# Notebook: a helical minibinder against a pentapeptide repeat-containing protein

One exposed tryptophan gives this site its character. It sits in a loop of a pentapeptide repeat-containing protein from Pseudomonadota, with a tyrosine just before it in the chain, and around it lie acidic side chains, small polar residues and loop backbone. The binder is a 93-residue minibinder built from helices. Structures and binding effects alike were computed, never measured; they are plausible, but remain predictions.

Target sequence: MQIDSQTYIAKLVAPSNWEECVYRYCTFERFNEDGLHVTSAFLDCRFESCDLYWALFNTAVLVGVGFKNCVFRGCSFSGCCFVECRFDGCSFENDNLGGPCRFDETRWYGCAQSQSQGLDHVWVPPLAIDEPIDLRR

Starting binder sequence: SGDEERDERRFRRGVGALLQLAARFGKEDEMEDVVENRSDDIEEFLDEVEDVLEDAEDELRRRTDDPDDIERHIRIIRRAFESLAEHLRRLAQ

A model of the two together, with the target as the first chain:
Amino acid sequence: MQIDSQTYIAKLVAPSNWEECVYRYCTFERFNEDGLHVTSAFLDCRFESCDLYWALFNTAVLVGVGFKNCVFRGCSFSGCCFVECRFDGCSFENDNLGGPCRFDETRWYGCAQSQSQGLDHVWVPPLAIDEPIDLRR
Amino acid sequence: SGDEERDERRFRRGVGALLQLAARFGKEDEMEDVVENRSDDIEEFLDEVEDVLEDAEDELRRRTDDPDDIERHIRIIRRAFESLAEHLRRLAQ
């Protein structure tokens, strides 16, 4: 299902389904949620002033998405693909148990950040991706 | 079929969510075993999943004494379980 040009605001107008949708030109404002499963594709969307705890973005595809003044607490971005996304004033923080946000196999293309914390280690180029030598050949 | 592919994707996402929650408490291997050896009886499968999640909740209680933290995390874990359970029970009808 594809959803275009909607503005979603916490406690007023909420998306009916955070999963299995394609959102284009949408804005998501002030959501303060626990444990969301956010497995949609987001194209040219904005997230503003959201504070998400233990959200699961696993395998989400985000293209041209702007995040402004968002806080992500212990969220998982495993397998996400971020293309030309921007993070302004955002924080990636631990959950209340000391667990960090996770970025296992997250891919980044042409992304930028400003006034944000907790992302520097993610797209600083890793020391070459180590592929183990397959000794079974 | 498109309906079968959609149902399978939702199943895989539900299992993936539970695996990640279990992994936060060192229970990923137990959850993988349940999924790999999945019973054809949906209620038996769900009981086995719930048993692993109870072990994860026991570990949560060892990591924090704050009752509000405990309740917050248990609510998230149980919501993920109920989402998968609802999907599987609907398919069985």
């Amino acid at each position: 299902m594809q959803i275009d040009s909607q503005t979603y605001i916490a406690k007023l107008v909420a998306p009916s389904n955070w999963e299995e949708c394609v959102y284009r030109y949408c804005t998501f404002e002030r959501f303060n949620e626990d444990g969301l499963h956010v497995t949609s594709a987001f194209l040219d969307c904005r997230f503003e002033s959201c504070d998400l705890y233990w959200a699961l973005f696993n395998t989400a595809v985000l293209v041209g998405v702007g995040f402004k003044n968002c806080v992500f607490r212990g969220c998982s971005f495993s397998g996400c693909c971020f293309v030309e996304c921007r993070f302004d004033g955002c924080s990636f923080e631990n959950d209340n148990l000391g667990g960090p946000c996770r970025f296992d196999e997250t891919r980044w293309y042409g992304c930028a950040q400003s006034q944000s914390q907790g992302l520097d280690h993610v797209w600083v180029p890793p020391l070459a991706i180590d592929e183990p030598i397959d000794l079974r050949r | 079929s498109g309906d079968e592919e959609r149902d399978e994707r939702r199943f895989r996402r539900g299992v993936g969510a539970l695996l990640q929650l279990a992994a936060r408490f060192g229970k990923e291997d137990e959850m993988e075993d349940v999924v790999e050896n999945r019973s054809d009886d949906i209620e038996e499968f769900l009981d086995e999943v719930e048993d692993v999640l109870e072990d994860a909740e026991d570990e949560l209680r060892r990591r924090t004494d704050d009752p509000d933290d405990i309740e917050r995390h248990i609510r998230i874990i149980r919501r993920a379980f109920e989402s998968l359970a609802e999907h599987l029970r609907r398919l069985a009808q």

The tryptophan is target W54. In the starting model, binder helix 1 laid L21, R24 and F25 against it, and helix 4 added H73, I76 and I77. R24 also formed a salt bridge with target D95 and a hydrogen bond to the backbone of G74. Elsewhere, binder R13 paired with target E20, Q20 hydrogen-bonded to S76, R72 paired with D34, and D69 hydrogen-bonded to N96. Binder L60 and T64 rested on target L97. Each round below began from the parent sequence, meaning the best design so far.

## Round 1: G14L

The substitution G14L fell in helix 1 of the binder, at a glycine with no steady contact to the target. The variant is expected to be a much weaker binder, so the parent sequence stayed as it was. The model gave L14 no settled placement against the target, so contacts cannot explain the drop. One possible reason is bulk: leucine puts a sizeable side chain where glycine had none.

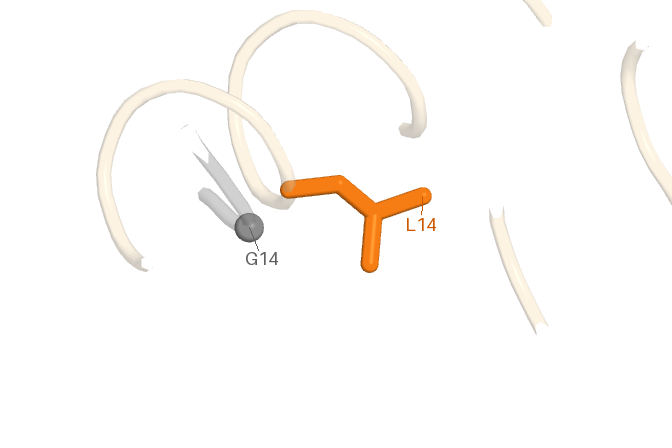
Close-up of G14L laid onto the earlier design's pose, with the old side chain gray and the new one orange; target residues are blue in these views, but none is close enough to be drawn here. Dashes in these pictures mark polar contacts in a single prediction; the text follows the consensus of the predictions, so the two can differ.

## Round 2: Q20H, L21Q, R24D

Three helix 1 substitutions came together. Q20 had hydrogen-bonded to target S76, L21 had covered W54, and R24 had joined W54, the G74 backbone and D95. Computed binding went down sharply, and none of the three was kept. H20 lay against L56, S76 and R102 and hydrogen-bonded to the G74 backbone, while Q21 still touched W54. D24 also stayed on W54 and formed a salt bridge with R102, but it now sat near D95, another acid. That repulsion probably hurt, though the trio cannot be separated.

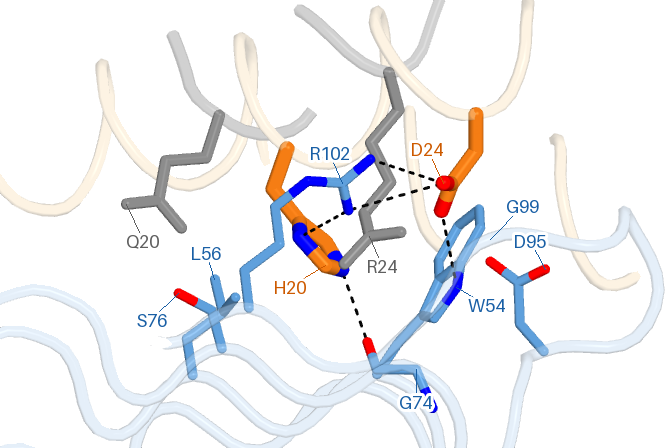
Close-up of Q20H and R24D, with target residues W54, L56, G74, S76, D95, G99 and R102.

## Round 3: Q20K, R24F, D69K

Here Q20 and R24 changed again, along with D69 at the start of helix 4, which had hydrogen-bonded to target N96 and rested on it. The variant is predicted to be very harmful to binding, and the parent sequence was retained. None of the three new side chains had a reliable placement, so there are no new contacts to interpret. R24F did remove the positive charge that had faced D95, a likely but unproven part of the loss.

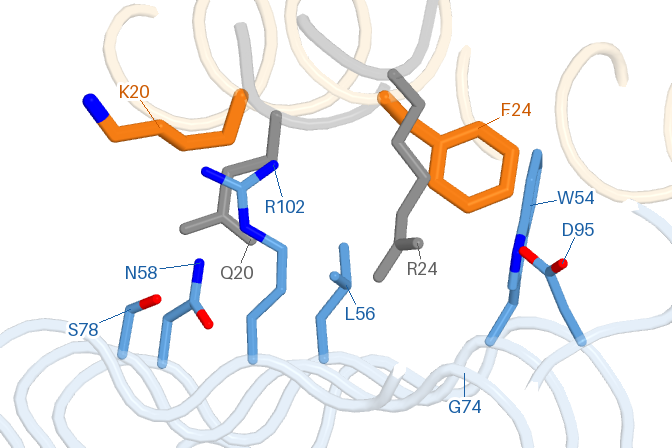
Close-up of Q20K and R24F laid onto the earlier design's pose, with target residues W54, L56, N58, G74, S78, D95 and R102.

## Round 4: R6D, R13V, I76L

R6, near the start of helix 1, had only grazed target E20. R13 had paired with E20 and touched T39, and I76 in helix 4 had filled space among D34, G35, Y53 and W54. With all three replaced, the design scores far below its parent, which therefore carried on unchanged. D6 made no steady contact, V13 moved onto T59, S78 and G79, and L76 kept its neighbors except G35. Binder R12 even gained a salt bridge with target E105. Losing the R13 charge beside E20 may have mattered, but the contacts do not settle which substitution did the damage.

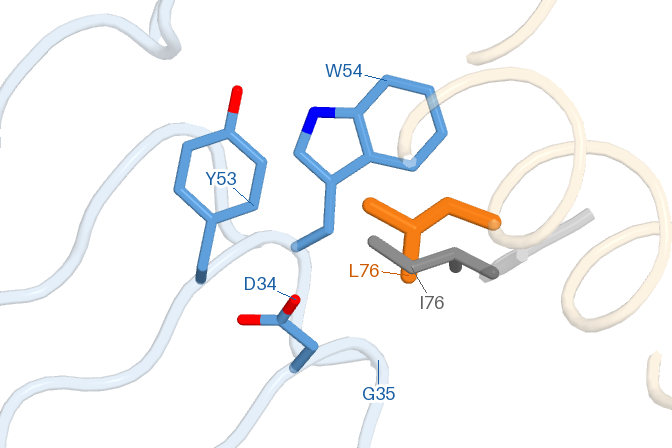
Close-up of I76L, with target residues D34, G35, Y53 and W54.

## Round 5: D69E

D69E was a single substitution in helix 4, keeping the acid and lengthening its side chain by one carbon. The aspartate had hydrogen-bonded to target N96 and rested against it. Predicted binding is stronger, and E69 was carried forward in the new parent sequence. The glutamate made the same two kinds of contact with N96, while the R24 to D95 salt bridge was no longer seen in this model. The listed contacts therefore do not explain the gain; they show only that the longer acid still suits N96.

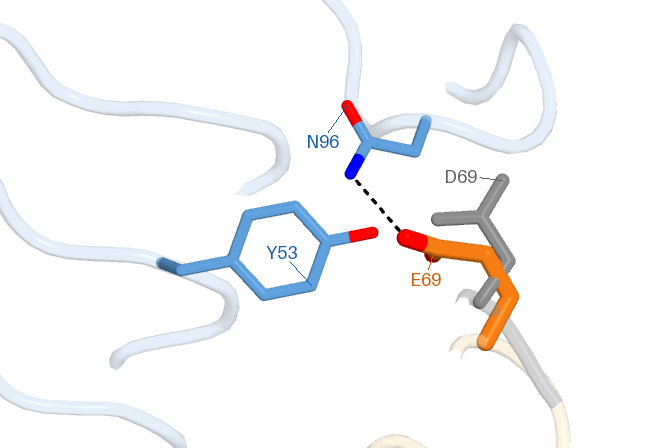
Close-up of D69E, with target residues Y53 and N96.

## Round 6: R6N, E69M, R72H

This round replaced R6 again, together with the new E69 and its helix 4 neighbor R72. E69 had hydrogen-bonded to target N96; R72 had lain along D34 and Y53 and paired with D34. The combination is expected to be a far weaker binder, and E69 and R72 both remained in the parent. M69 touched N96 and L97 without the hydrogen bond, and H72 kept contact with D34 and Y53 without the salt bridge. Two polar interactions were thus exchanged for contact alone, a plausible reason for the drop, although their shares are unknown.

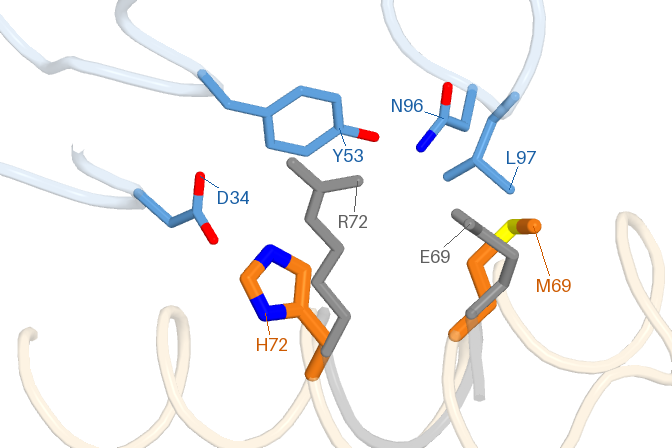
Close-up of E69M and R72H, with target residues D34, Y53, N96 and L97.

## Round 7: T64S

T64 sits in the loop before helix 4, where it had rested against target L97. Serine keeps the hydroxyl but drops a methyl group. Even so, computed binding went down by a large margin, and T64 stayed. S64 had no steady target contact, and the model also lost L21 on W54, F25 on L97 and R72 against D34. The missing methyl likely cost the touch on L97; why so small a cut was accompanied by such wide losses is unclear.

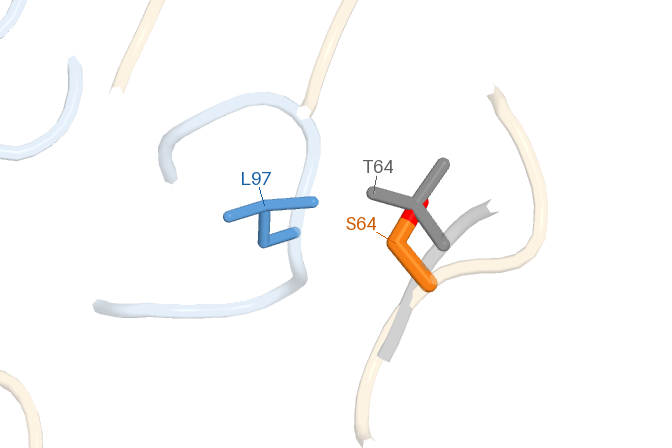
Close-up of T64S, with target residue L97.

## Round 8: R13L, A17K

Two helix 1 positions changed. In the current parent, R13 lay against target E20 and T39, while A17 just reached H37 and L56. The pair is predicted to be helpful, and both substitutions entered the parent sequence. L13 settled on T39 and N58. K17 formed a salt bridge with E19, hydrogen-bonded to H37, and lay along H37, L56 and N58. Nearby, R10 now paired with E20. A lysine reaching an acidic residue is a sensible source of the gain, though L13 came with it and the two were not tested apart.

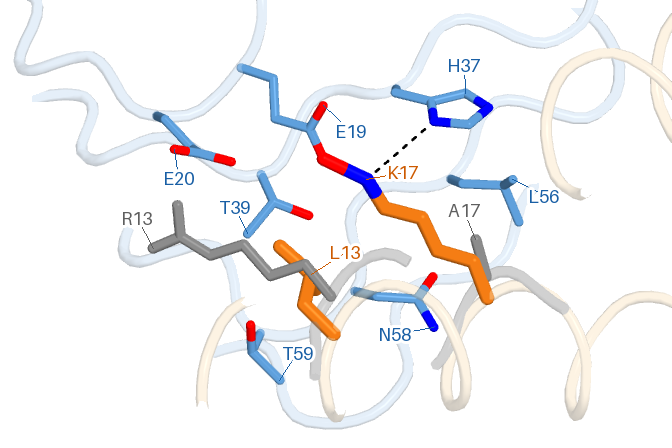
Close-up of R13L and A17K, with target residues E19, E20, H37, T39, L56, N58 and T59.

## Round 9: M31F, R79H, S83K

M31 in helix 2 and S83 in helix 4 had no steady target contact, whereas R79 in helix 4 had hydrogen-bonded to the backbone of target G35. With all three substituted, the design scores above its parent, and F31, H79 and K83 were carried forward. F31 still did not touch the target, and H79 came only close to H37. K83 formed a salt bridge with E19 and lay against H37. That new charge pairing is the clearest candidate for the benefit, but the other two cannot be ruled out.

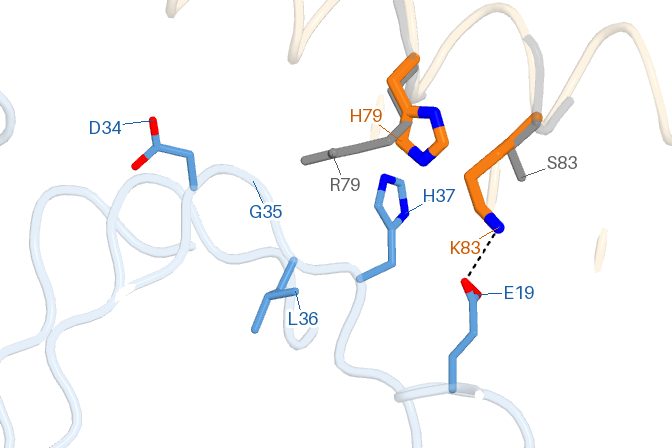
Close-up of R79H and S83K, with target residues E19, D34, G35, L36 and H37.

## Round 10: R24E

R24 was now tested alone. In the parent it lay on target W54 and G74, hydrogen-bonded to the backbones of G74 and P100, and paired with D95. Glutamate reverses its charge. The substitution is predicted to be plainly harmful, and R24 remained. E24 still touched W54 but stood near D95 with the same negative charge, and Q20 lost its hydrogen bonds to R102 and D104. Repulsion in place of attraction fits the result.

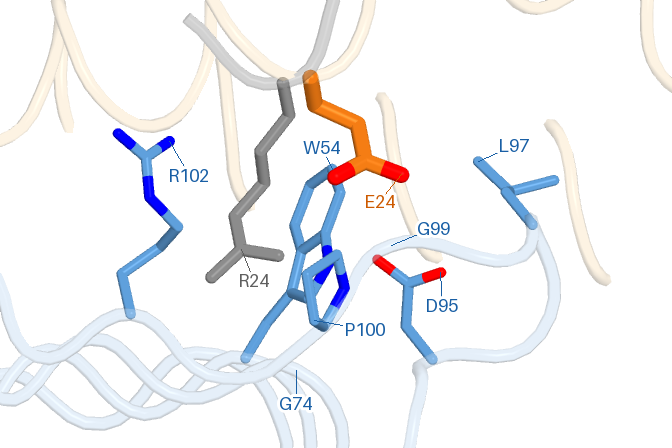
Close-up of R24E, with target residues W54, G74, D95, L97, G99, P100 and R102.

## Round 11: L13V

L13V trimmed the leucine that had rested on target T39 and N58. Predicted binding is essentially unchanged, and L13 was kept. V13 held on to T39 and gave up N58. Both side chains are nonpolar, and the smaller one seems to serve about as well here.

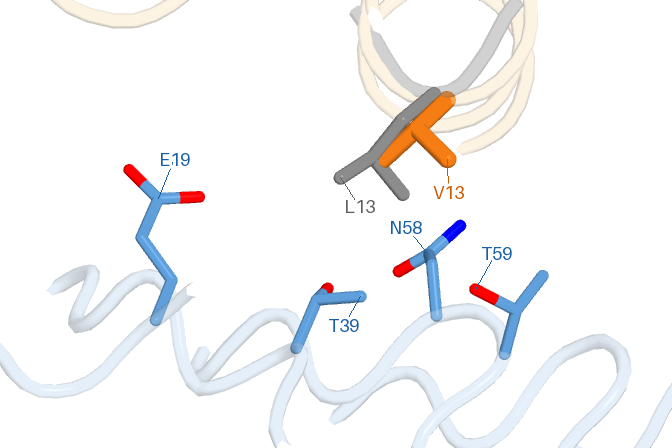
Close-up of L13V, with target residues E19, T39, N58 and T59.

## Round 12: R24Y

The same arginine was next replaced by tyrosine, an aromatic residue that might seem suited to a tryptophan. R24Y is expected to be a much weaker binder than the parent, which was left alone. Y24 did lie against target W54 and G99 and hydrogen-bonded to D95. It lacked the positive charge and the hydrogen bonds to the G74 and P100 backbones, which probably outweighed the aromatic contact. The contacts do not show why the drop was larger than with glutamate.

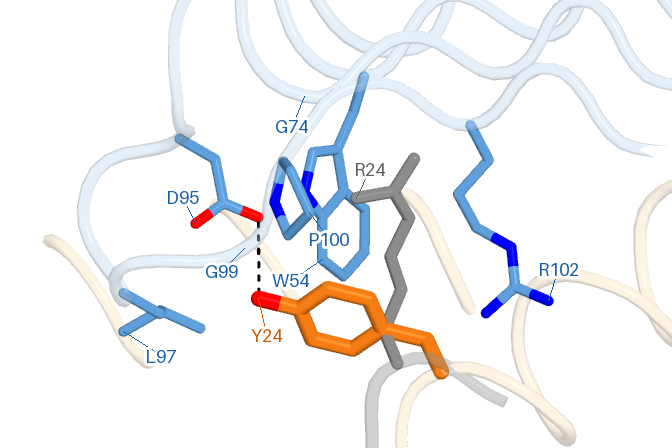
Close-up of R24Y, with target residues W54, G74, D95, L97, G99, P100 and R102.

## Round 13: R10K, F25Y, I77Y

R10 had paired with target E20, F25 had bridged W54 and L97, and I77 had lain on W54. All three changed at once. Computed binding went far down, and the parent sequence stood. K10 touched E20 without the salt bridge, Y25 kept W54 but lost L97, and Y77 had no steady target contact. Adding polar hydroxyls to a greasy patch may be unfavorable, but this round alone cannot divide the blame.

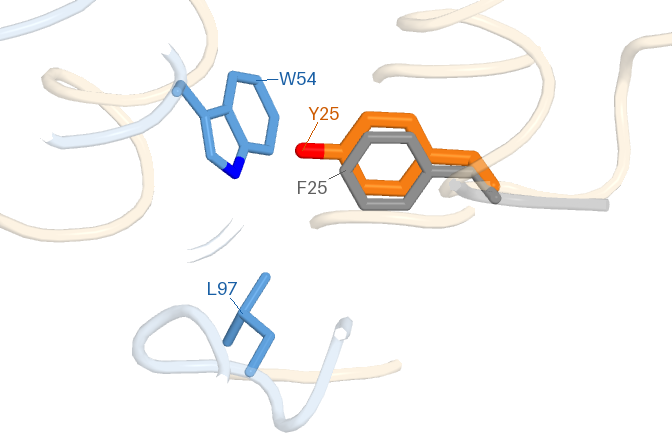
Close-up of F25Y, with target residues W54 and L97.

## Round 14: Q20E, L21Q

By now Q20 hydrogen-bonded to target S76, R102 and D104, and L21 covered W54 and L56. The double substitution is predicted to be very harmful, so neither was kept. E20 formed a salt bridge with R102 but sat near the like-charged D104, and Q21 only skimmed W54 and L56. R24 also lost its pairing with D95. Replacing a nonpolar side chain with a polar one beside W54 is a likely contributor, not an isolated cause.

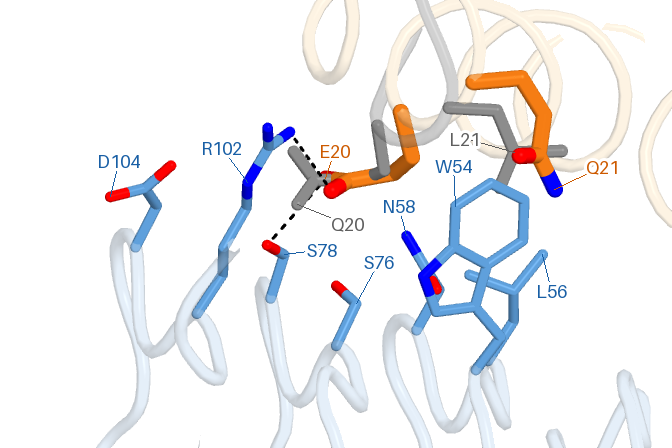
Close-up of Q20E and L21Q, with target residues W54, L56, N58, S76, S78, R102 and D104.

## Round 15: R10K

R10K, part of round 13, was now tried alone. The arginine lay against target E20 and paired with it. The change is predicted to be harmless, with no real difference from the parent, and R10 stayed. K10 kept both the contact and the salt bridge, as expected of another positively charged side chain. This makes R10K by itself an unlikely source of the round 13 loss.

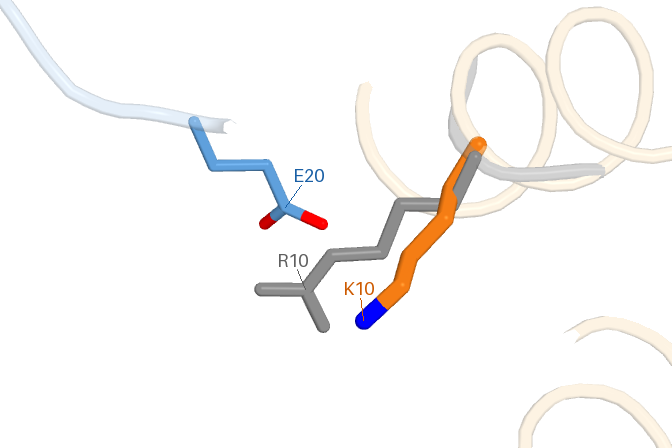
Close-up of R10K, with target residue E20.

## Round 16: L21I, I76T

L21 had covered target W54 and L56 from helix 1, and I76 had filled space by D34, G35 and W54 from helix 4. With both substituted, the variant scores far below the parent, and neither change was adopted. No reliable placement emerged for I21 or T76, so new contacts cannot be read. I76T swaps a nonpolar side chain for a smaller, more polar one beside W54, which may have weakened the fit, but L21I was not tested separately.

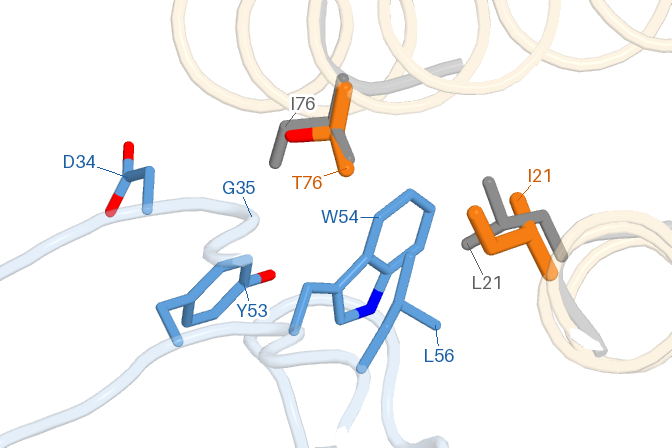
Close-up of L21I and I76T laid onto the earlier design's pose, with target residues D34, G35, Y53, W54 and L56.

## Round 17: R24S

R24 was once more replaced alone, this time by a short, uncharged serine. Its contacts with target W54, G74, P100 and D95 were all at stake. Predicted binding is much weaker, and the parent kept its arginine. S24 had no steady target contact, the binder shifted on the surface, and K17 and Q20 lost some of their own contacts. Serine is probably too short, and lacks the charge, to replace what arginine did.

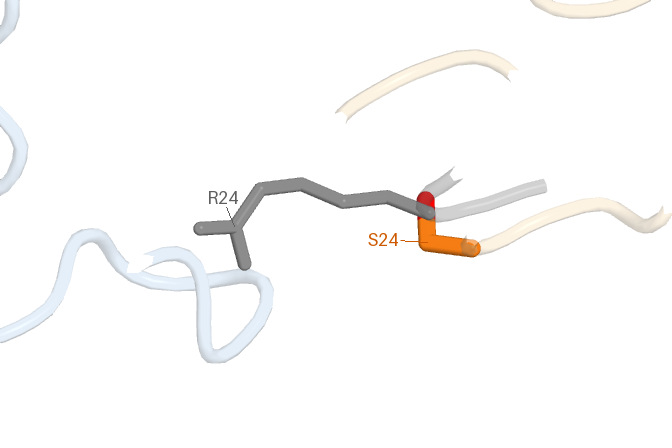
Close-up of R24S, with the old binder laid onto the new pose and no target residue close enough to be drawn.

## The final design and what this target wants

The best design was the parent standing after round 9. It carries R13L, A17K, M31F, D69E, R79H and S83K, and is predicted to bind far more strongly than the start.

Final binder sequence: SGDEERDERRFRLGVGKLLQLAARFGKEDEFEDVVENRSDDIEEFLDEVEDVLEDAEDELRRRTDDPDEIERHIRIIRHAFEKLAEHLRRLAQ

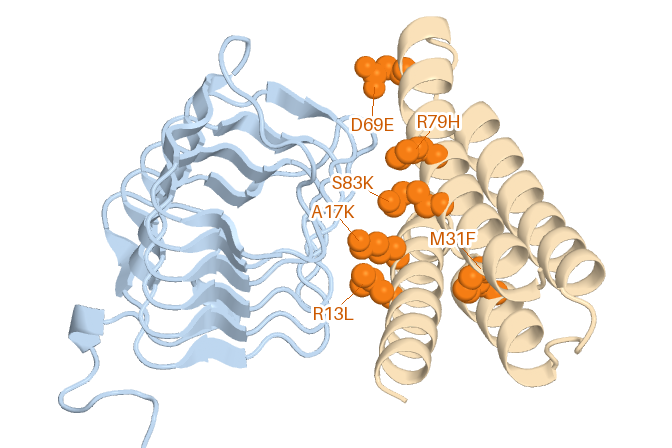
The whole final complex, with the target pale blue, the binder pale orange, and the side chains that differ from the start shown as orange spheres.

The predictions favor a nonpolar cover over target W54, supplied by binder L21, F25, I76 and I77, with F25, L60 and T64 also meeting L97. More polar or reshaped replacements in this group went with large predicted losses, though only T64S was tested alone.

The firmest lesson is at position 24. Arginine combines contact with W54, pairing with D95 and hydrogen bonds to loop backbone; glutamate, tyrosine and serine, each tried alone, were all predicted to be worse. An acid there is best avoided, and an aromatic ring is no substitute.

Around the rim, the target's acids favor positive side chains: R10 or K10 by E20, K17 and K83 by E19, and R72 by D34. The support for K17, K83 and R72 comes from grouped substitutions. Position 69 favors a glutamate facing N96, and position 13 accepts leucine or valine. Q20 suits its mixed polar surroundings of S76, R102 and D104, but its replacements never came alone, so that preference remains tentative.